An acidic surface poses a chemical problem for a binder: carboxylates give up their water reluctantly, while any nonpolar side chains among them are best buried. The target here, a carrier domain-containing protein from Methylomonas, presented such a mixture to an antibody Fv.

Target sequence: MENMMSMAVYLVIADTLDIDVDEIYPDSNLKQDLGMTSAVQHELDQSIMEMFNNFQVDFSRANTVRDVVQQIAKVTVH

Starting Fv: VH: QVQLVQSGAEVKKPGASVKVSCKASGYTFTKYTIHWVRQAPGQGLEWMGYIYAKSGNTKYAQNFQDRVTMTRDTSISTAYMELSRLRSDDTAVYYCARRLDLRTLKDGKDYWGQGTTVTVSS VL: DIVMSQSPSSLSASVGDRVTITCKSSQSVLLSHININLLAWYQQKPGKSPKLLIYWASNRESGVPDRFSGSGSGTDFTLTISSLQPEDFATYYCQQLKGSHTFGQGTKLEIK

This is the structural model for those sequences.
């Protein structure tokens, strides 16, 4: 459900950013807190597309982990 | 089928180093972490650390931080654990494992190597 | 590092008994924002590698019999074997995965 989808997103972020999931919080800033570079963002985008039916995150509107989860939640509900 | 095959038993003197290998097969090596766990004779399990095969990033248990080095060679799907400045209380069976970690959290089954006995005696 | 304390250290029981093993952590192992307790239970028989029984405190690994169950949250966790079988005589370990991945000291389950 929502928690399982959120968990899947946290896992993809953890794997892509090469950090443990207990270092990721909803308010974590992707660039400033978690160190997302443009290269890492591309890799994350690819991983999310593979997992969530080719959905592409709009990173211009996603600064935090919560923002990414919310974008994916909108698609998986519909 | 997933297999983790470890190098053979080692006998070492105090002050030496040991390097144990763990060859993985049956899965995409770079998608998972490899953990190292040891068990001294008659004692419990002791987590030593892990390496993420893709990046080579490591996390070590605090009491091994200054003596352990974990590496991997992705071209041959093999992880390594090297423990330096050996003492008699490092005598143990050393296991590698593809197990639960904070990056996968998936219901994937644990897979353990057969164990490598390291004996440290003067 | 988070310290894990198991109780009892050893236990004698008969086939058919209900067995309870407890594990306490020095700090909470709950990841509250994803509601997962970072705790696992392992079984180990002499001369064998450990075998995962329970992950995230309460989820049974595939192939593990229904008589094994895990419960608890935060700092207090329990492994229960509802009807002990001959193959269940082993040593059991809890492990926390928050930060470093410390094991409990183990509980040796012996035939009475």
């Amino acid at each position: 459900m929502e928690n399982m989808m959120s968990m899947a997103v946290y896992l993809v972020i953890a794997d892509t950013l090469d950090i443990d999931v207990d270092e990721i919080y909803p308010d974590s800033n992707l660039k400033q807190d978690l160190g997302m570079t443009s290269a890492v963002q591309h890799e994350l985008d690819q991983s999310i597309m593979e997992m969530f039916n080719n959905f592409q995150v709009d990173f211009s509107r996603a600064n935090t982990v919560r923002d990414v989860v919310q974008q994916i939640a909108k698609v998986t509900v519909h | 089928q997933v297999q983790l095959v470890q190098s053979g038993a080692e006998v070492k003197k105090p002050g030496a180093s040991v390097k144990v290998s763990c060859k993985a097969s049956g899965y995409t090596f770079t998608k998972y972490t490899i953990h190292w766990v040891r068990q001294a004779p008659g004692q419990g399990l002791e987590w030593m650390g892990y390496i993420y095969a893709k990046s080579g990033n490591t996390k070590y248990a605090q009491n091994f931080q200054d003596r352990v080095t974990m590496t991997r060679d992705t071209s041959i799907s093999t992880a390594y654990m090297e423990l330096s400045r050996l003492r008699s209380d490092d005598t143990a069976v050393y296991y590698c494992a593809r197990r639960l970690d904070l990056r996968t959290l998936k219901d994937g089954k644990d897979y353990w190597g057969q164990g490598t006995t390291v004996t440290v005696s003067s | 590092d988070i310290v894990m304390s198991q109780s009892p250290s050893s236990l004698s029981a008969s086939v058919g008994d209900r067995v309870t093993i407890t594990c306490k952590s020095s700090q909470s192992v709950l990841l509250s924002h994803i509601n997962i307790n970072l705790l696992a239970w392992y079984q180990q028989k002499p001369g064998k590698s450990p075998k995962l029984l329970i992950y995230w405190a309460s989820n049974r690994e595939s192939g593990v019999p229904d008589r094994f169950s895990g419960s608890g949250s935060g700092t207090d966790f329990t492994l229960t074997i509802s009807s002990l079988q001959p193959e269940d005589f082993a040593t059991y370990y809890c492990q926390q995965l928050k930060g470093s991945h410390t094991f409990g000291q183990g509980t040796k389950l012996e035939i009475k």

All structures and effects below were computed rather than measured, and real binding may differ. Numbering is sequential along each chain and follows no antibody scheme. Binder residues are marked heavy or light, and all others belong to the target. Each design was compared with the parent sequence, the best so far, and only improvements were carried forward.

Predicted affinity after light I34W stood below that of the starting sequence. The isoleucine, in CDR-L1, had rested against target Y10, and with tryptophan the complex could not be placed reliably. The indole may have been too bulky for that spot.

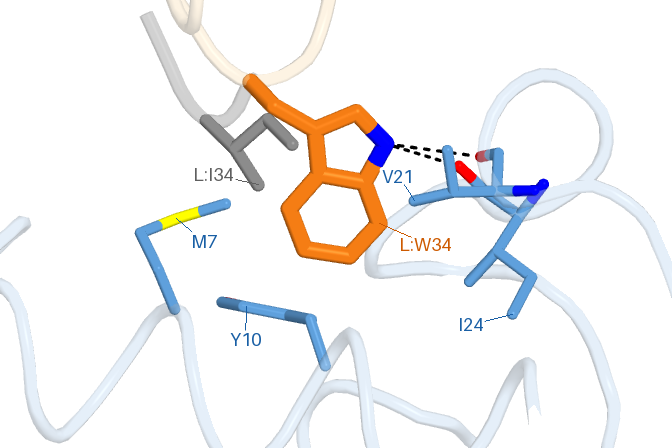
Light I34W, with the old side chain gray, the new one orange, and target M7, Y10, V21 and I24 blue. Here and below, any dashes link polar atoms that lie close in one sampled model; the text follows the consensus of the predictions, so the two can differ.

Binding of the heavy N57D variant was predicted to be impaired. This CDR-H2 asparagine had hydrogen-bonded to target D18, whereas the variant had no dependable binding mode. Aspartate is similar in shape but replaces a donor with a negative charge, so repulsion from D18 was a likely cause.

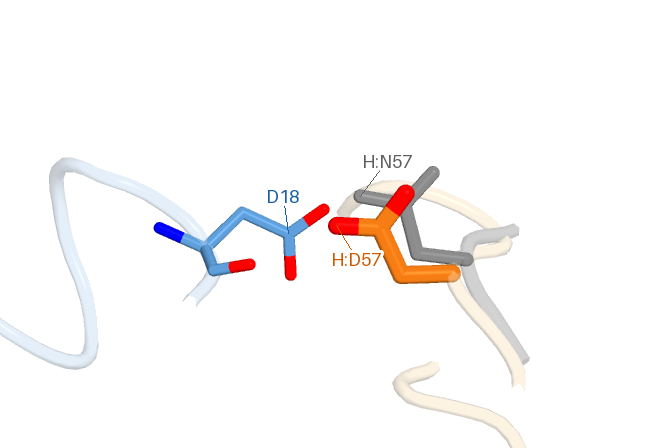
Heavy N57D laid onto the parent's pose, beside target D18.

The design combining heavy D101L and light I36M was predicted to bind better. In CDR-L1, methionine lay against target M7 as isoleucine had, and light W56 gained packing with M7 and L11. Heavy position 101, in CDR-H3, held no lasting contact before or after. Removing a charge near an acidic target may have helped, as may the flexibility of methionine, but the effects could not be separated. Both substitutions entered the parent sequence.

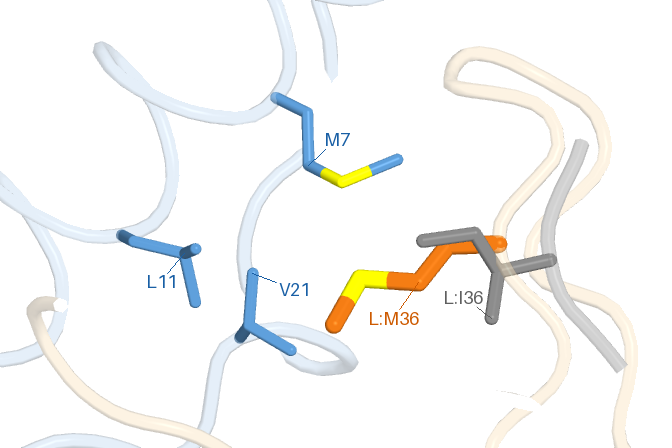
Light I36M with target M7, L11 and V21.

For heavy S55H with light G99R, the prediction was greatly weakened binding. The CDR-H2 serine had touched and hydrogen-bonded to target D18, and the CDR-L3 glycine had bonded to D22 through its backbone. No convincing complex emerged afterward. Either larger side chain could have obstructed a close polar approach, even though arginine offered a complementary charge.

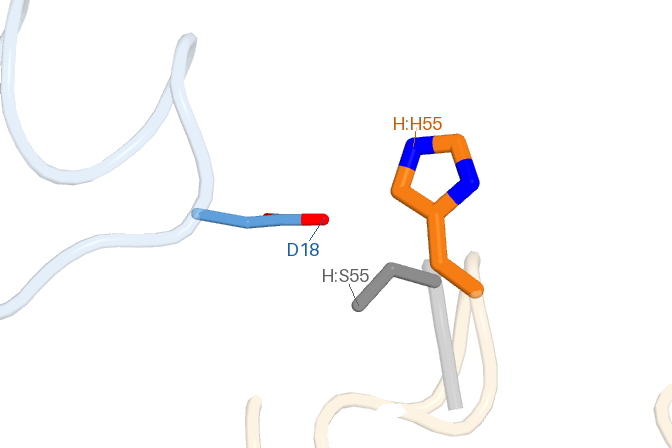
Heavy S55H laid onto the parent's pose, beside target D18.

According to the model, heavy Y52H/N57G left binding about the same. The CDR-H2 tyrosine had covered target D18 and I19 and hydrogen-bonded to D20, while histidine kept only the D18 packing. Glycine gave up the asparagine's by then marginal contact with D18. New packing of light I34 against M7 and light M36 against L11 may have offset these losses.

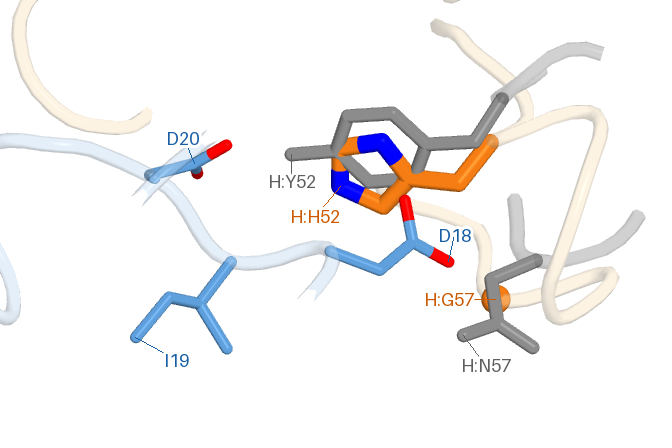
Heavy Y52H/N57G with target D18, I19 and D20.

Computed affinity after light L31T fell far below that of the parent sequence. The CDR-L1 leucine had lain across target V21 and D22, and the variant's placement was uncertain. Threonine, being shorter, polar and branched near the backbone, probably could not cover the same surface.

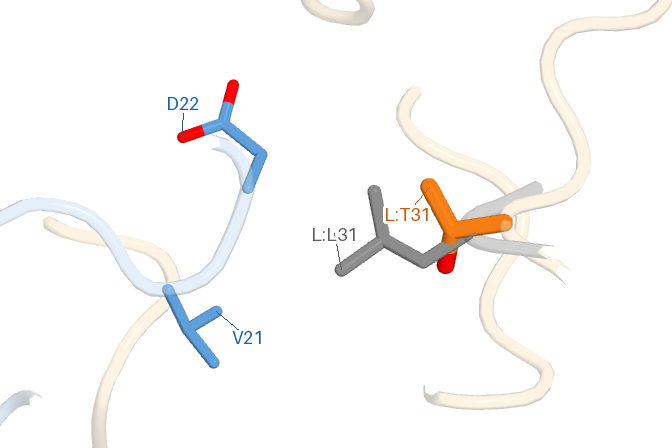
Light L31T with target V21 and D22.

Modelled binding improved with heavy N57K. Where asparagine had only grazed target D18, lysine hydrogen-bonded to its backbone, and heavy K106 gained a salt bridge with E50. A long, positive donor plausibly suited this acidic loop, consistent with the earlier setback from aspartate. The lysine was carried forward.

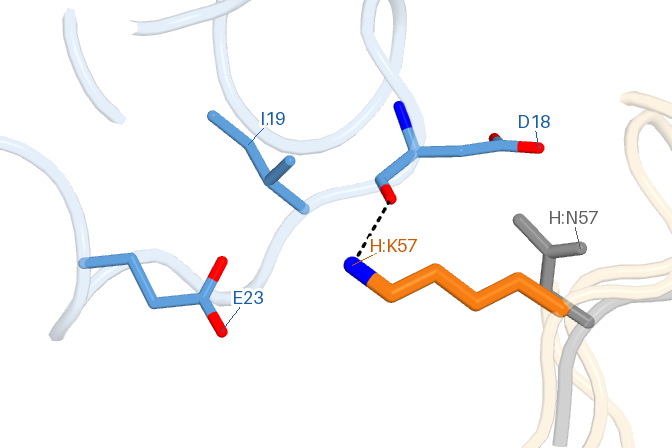
Heavy N57K with target D18, I19 and E23.

The heavy L100P variant was expected to bind about as well as its parent. Neither residue at this CDR-H3 position steadily engaged the target, and the loop apparently tolerated proline's rigidity. The salt bridge from heavy K106 to E50 disappeared, suggesting that it contributed little.

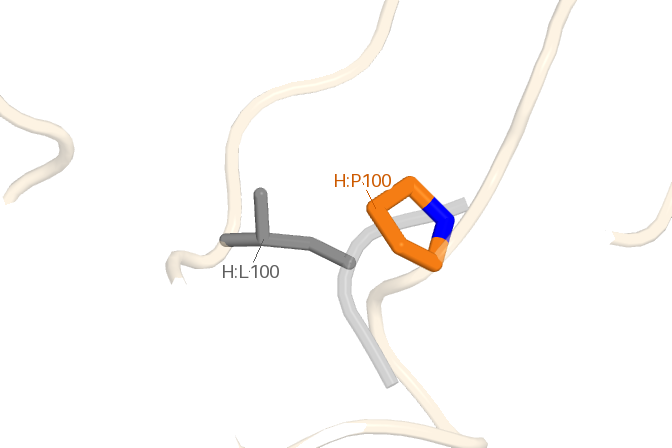
Heavy L100P, with no target residue near enough to draw.

For light K98Y, the forecast was weaker binding. Both side chains at this CDR-L3 position leaned against target D22, so the contacts did not explain the difference. Loss of longer-range attraction between lysine and the acidic surface was one possibility.

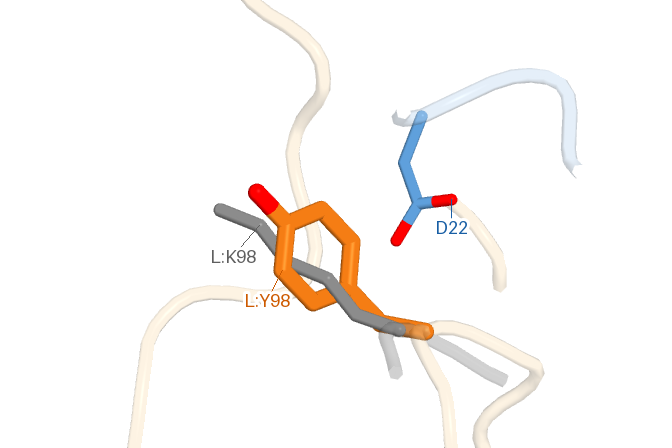
Light K98Y beside target D22.

In the model, light L31G sharply decreased binding. Leucine's packing across target V21 and D22 dwindled to a glancing touch on D22. Light S32 gained hydrogen bonds to D22, but those from heavy Y52 to the D20 side chain and from light G99 to D22 were lost. Together with the threonine result, this suggested that leucine's nonpolar bulk helped seat the surrounding interface.

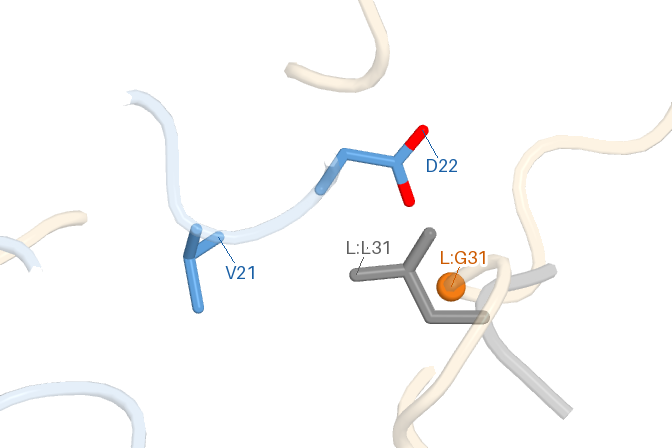
Light L31G with target V21 and D22.

Predicted affinity after heavy S55K/K57Y was lower than the parent's. Serine and lysine had each hydrogen-bonded to target D18, and neither replacement kept a stable contact. The bridge from heavy K106 to E50 also went. Net charge was unchanged, so the placement of donors in CDR-H2 seemed to matter, although neither substitution could be blamed alone.

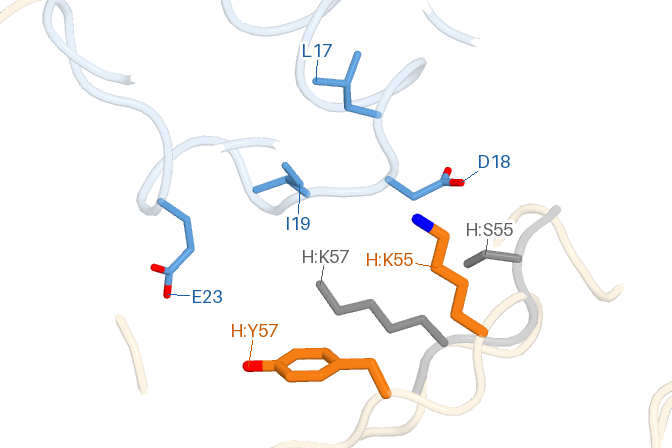
Heavy S55K/K57Y with target L17, D18, I19 and E23.

Computed binding of the heavy L105F variant was essentially unchanged. In the parent sequence this CDR-H3 leucine had no persistent contact, whereas phenylalanine reached target M7 and L11. Meanwhile, heavy K106 parted from E50. Added nonpolar contact thus brought no evident gain, and leucine stayed.

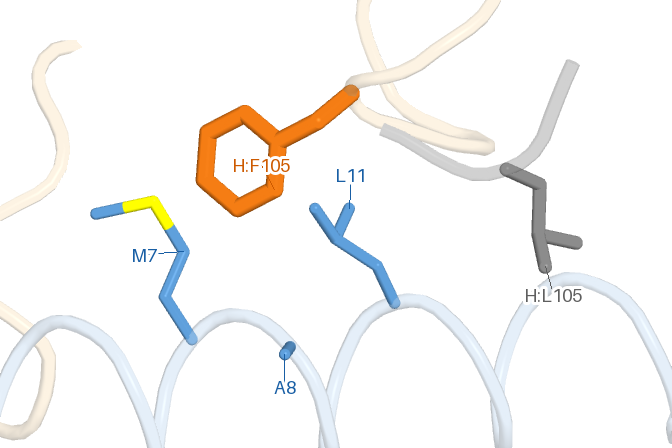
Heavy L105F with target M7, A8 and L11, the parent laid onto the new pose.

The design pairing heavy Y52H with light I34G was predicted to bind far worse. Tyrosine had packed and hydrogen-bonded along target D18 to D20, and isoleucine had covered Y10. Without them, no reliable arrangement was found. Histidine had been tolerated earlier, which cast suspicion on the glycine, but that was with a different parent and partner substitution. Trimming both loops at once may simply have been too costly.

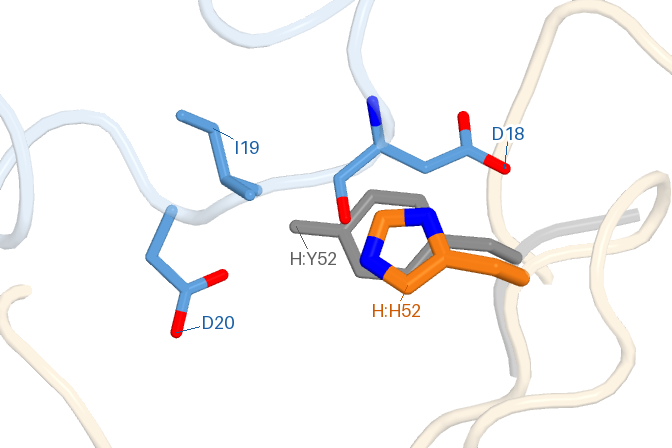
Heavy Y52H laid onto the parent's pose, with target D18, I19 and D20.

For heavy K109L, the prediction was stronger binding. Neither residue made sustained contact with the target, but other parts of CDR-H3 changed partners. The backbones of heavy L102 and heavy R103 gained hydrogen bonds to target D15, and the arginine settled against V12. Heavy K106 lost E50, and light W56 lost M7. The leucine probably acted indirectly, by reshaping the loop, and it joined the parent sequence.

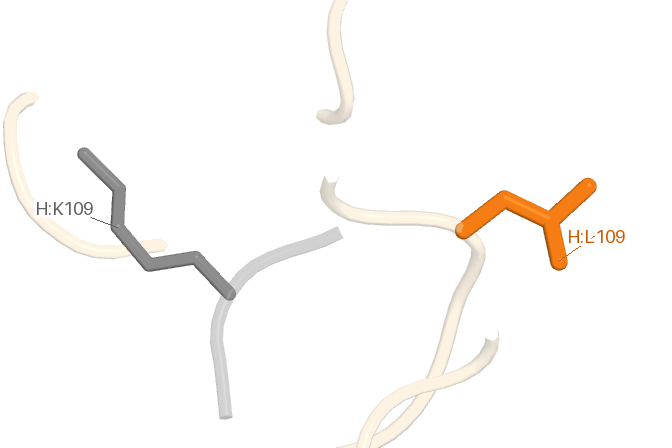
Heavy K109L, the parent laid onto the new pose, with no target residue near enough to draw.

According to the model, light W56L reduced binding. The CDR-L2 tryptophan had reached target L11, which the smaller leucine did not. Heavy L102 and heavy R103 lost their backbone bonds to D15, and the arginine moved from V12 to L11. New salt bridges, from heavy K54 to D18 and heavy R103 to D15, evidently did not compensate. The broad ring may have supported both the nonpolar patch and the seating of CDR-H3.

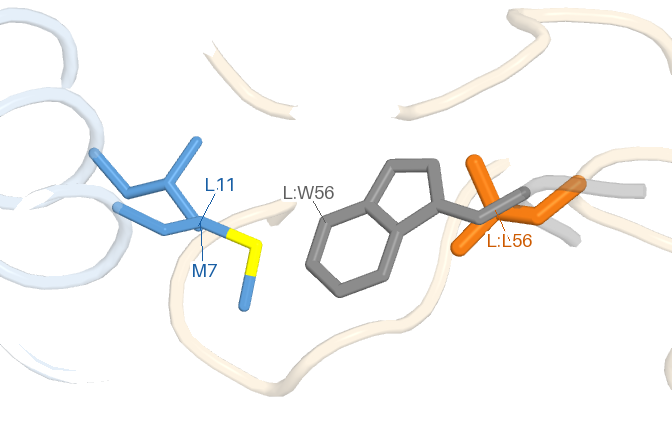
Light W56L with target M7 and L11.

Expected affinity after light L97M stood level with the parent's. The CDR-L3 leucine had no regular target contact, and methionine only brushed D22. Exchanging similar nonpolar residues at the margin apparently mattered little.

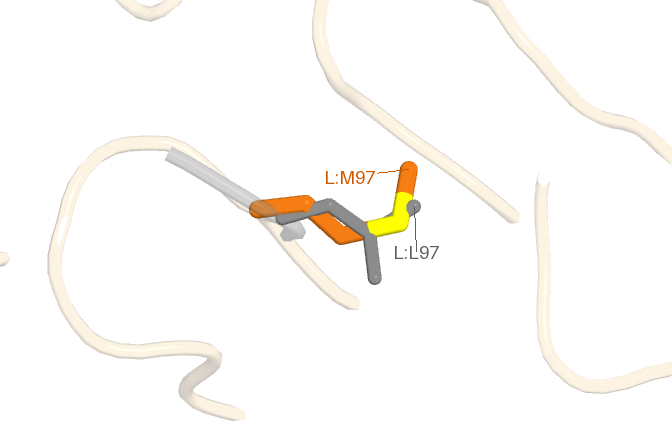
Light L97M, with no target residue near enough to draw.

Modelled binding was impaired by heavy Y50I/Y52N. Both CDR-H2 tyrosines had hydrogen-bonded to target D20, and heavy Y52 had also held D18 and I19. Isoleucine made no lasting contact, and asparagine engaged only D18. Heavy K54 lost its contacts with T16 and D18, and heavy S55 its backbone bond to D18, while heavy R103 gained a salt bridge to D15 and heavy L105 met A8. The smaller residues probably lacked the reach and flat surface of the rings, though their separate costs remained unknown.

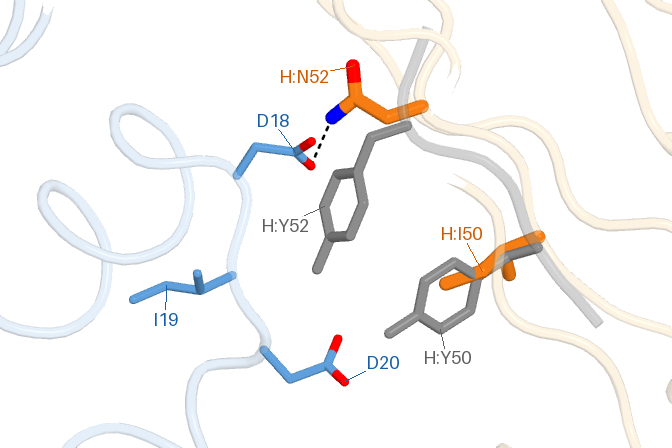
Heavy Y50I/Y52N with target D18, I19 and D20.

The best design overall carried heavy N57K/D101L/K109L and light I36M. It was predicted to bind far better than the start, with a confidently modelled interface.

Final Fv: VH: QVQLVQSGAEVKKPGASVKVSCKASGYTFTKYTIHWVRQAPGQGLEWMGYIYAKSGKTKYAQNFQDRVTMTRDTSISTAYMELSRLRSDDTAVYYCARRLLLRTLKDGLDYWGQGTTVTVSS VL: DIVMSQSPSSLSASVGDRVTITCKSSQSVLLSHINMNLLAWYQQKPGKSPKLLIYWASNRESGVPDRFSGSGSGTDFTLTISSLQPEDFATYYCQQLKGSHTFGQGTKLEIK

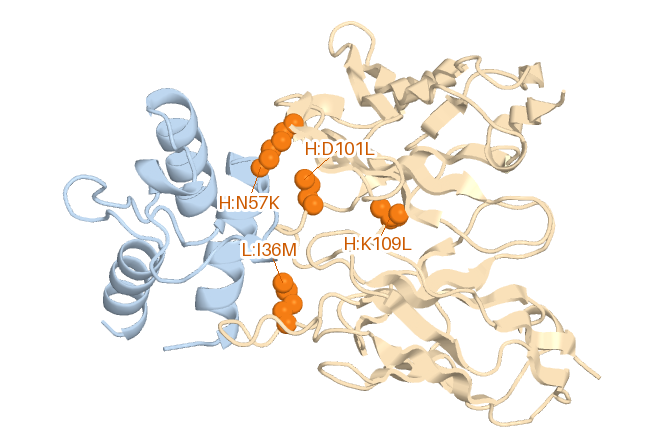
The whole final complex, with the target pale blue, the binder pale orange, and side chains that differ from the start as orange spheres.

Along the target's acidic loop, the predictions favored well-placed donors and positive charge. Tyrosines at heavy 50 and 52 bonded to D20, a small serine at heavy 55 and a lysine at heavy 57 held D18, and heavy K59 paired with D20 and E23. Light K98 and the backbone of light G99 met D22. On the helices, heavy K54 paired with E43 and heavy R103 with E50, while the CDR-H3 backbone bonded to D15, apparently helped by leucine at heavy 109.

Over the nonpolar surface, they favored hydrophobic side chains of fitting size: leucine at light 31 on V21, isoleucine at light 34 on M7 and Y10, and tryptophan at light 56 on L11. Light M36 and heavy L102 added cover over L11 and V21, and light H33 lay against Y10, Y25 and P26. The predictions argued against an acid at heavy 57, smaller residues at light 31 or light 56, tryptophan at light 34 and tyrosine at light 98. Paired substitutions also cautioned against enlarging heavy 55 and light 99 together, or removing both tyrosines at heavy 50 and 52.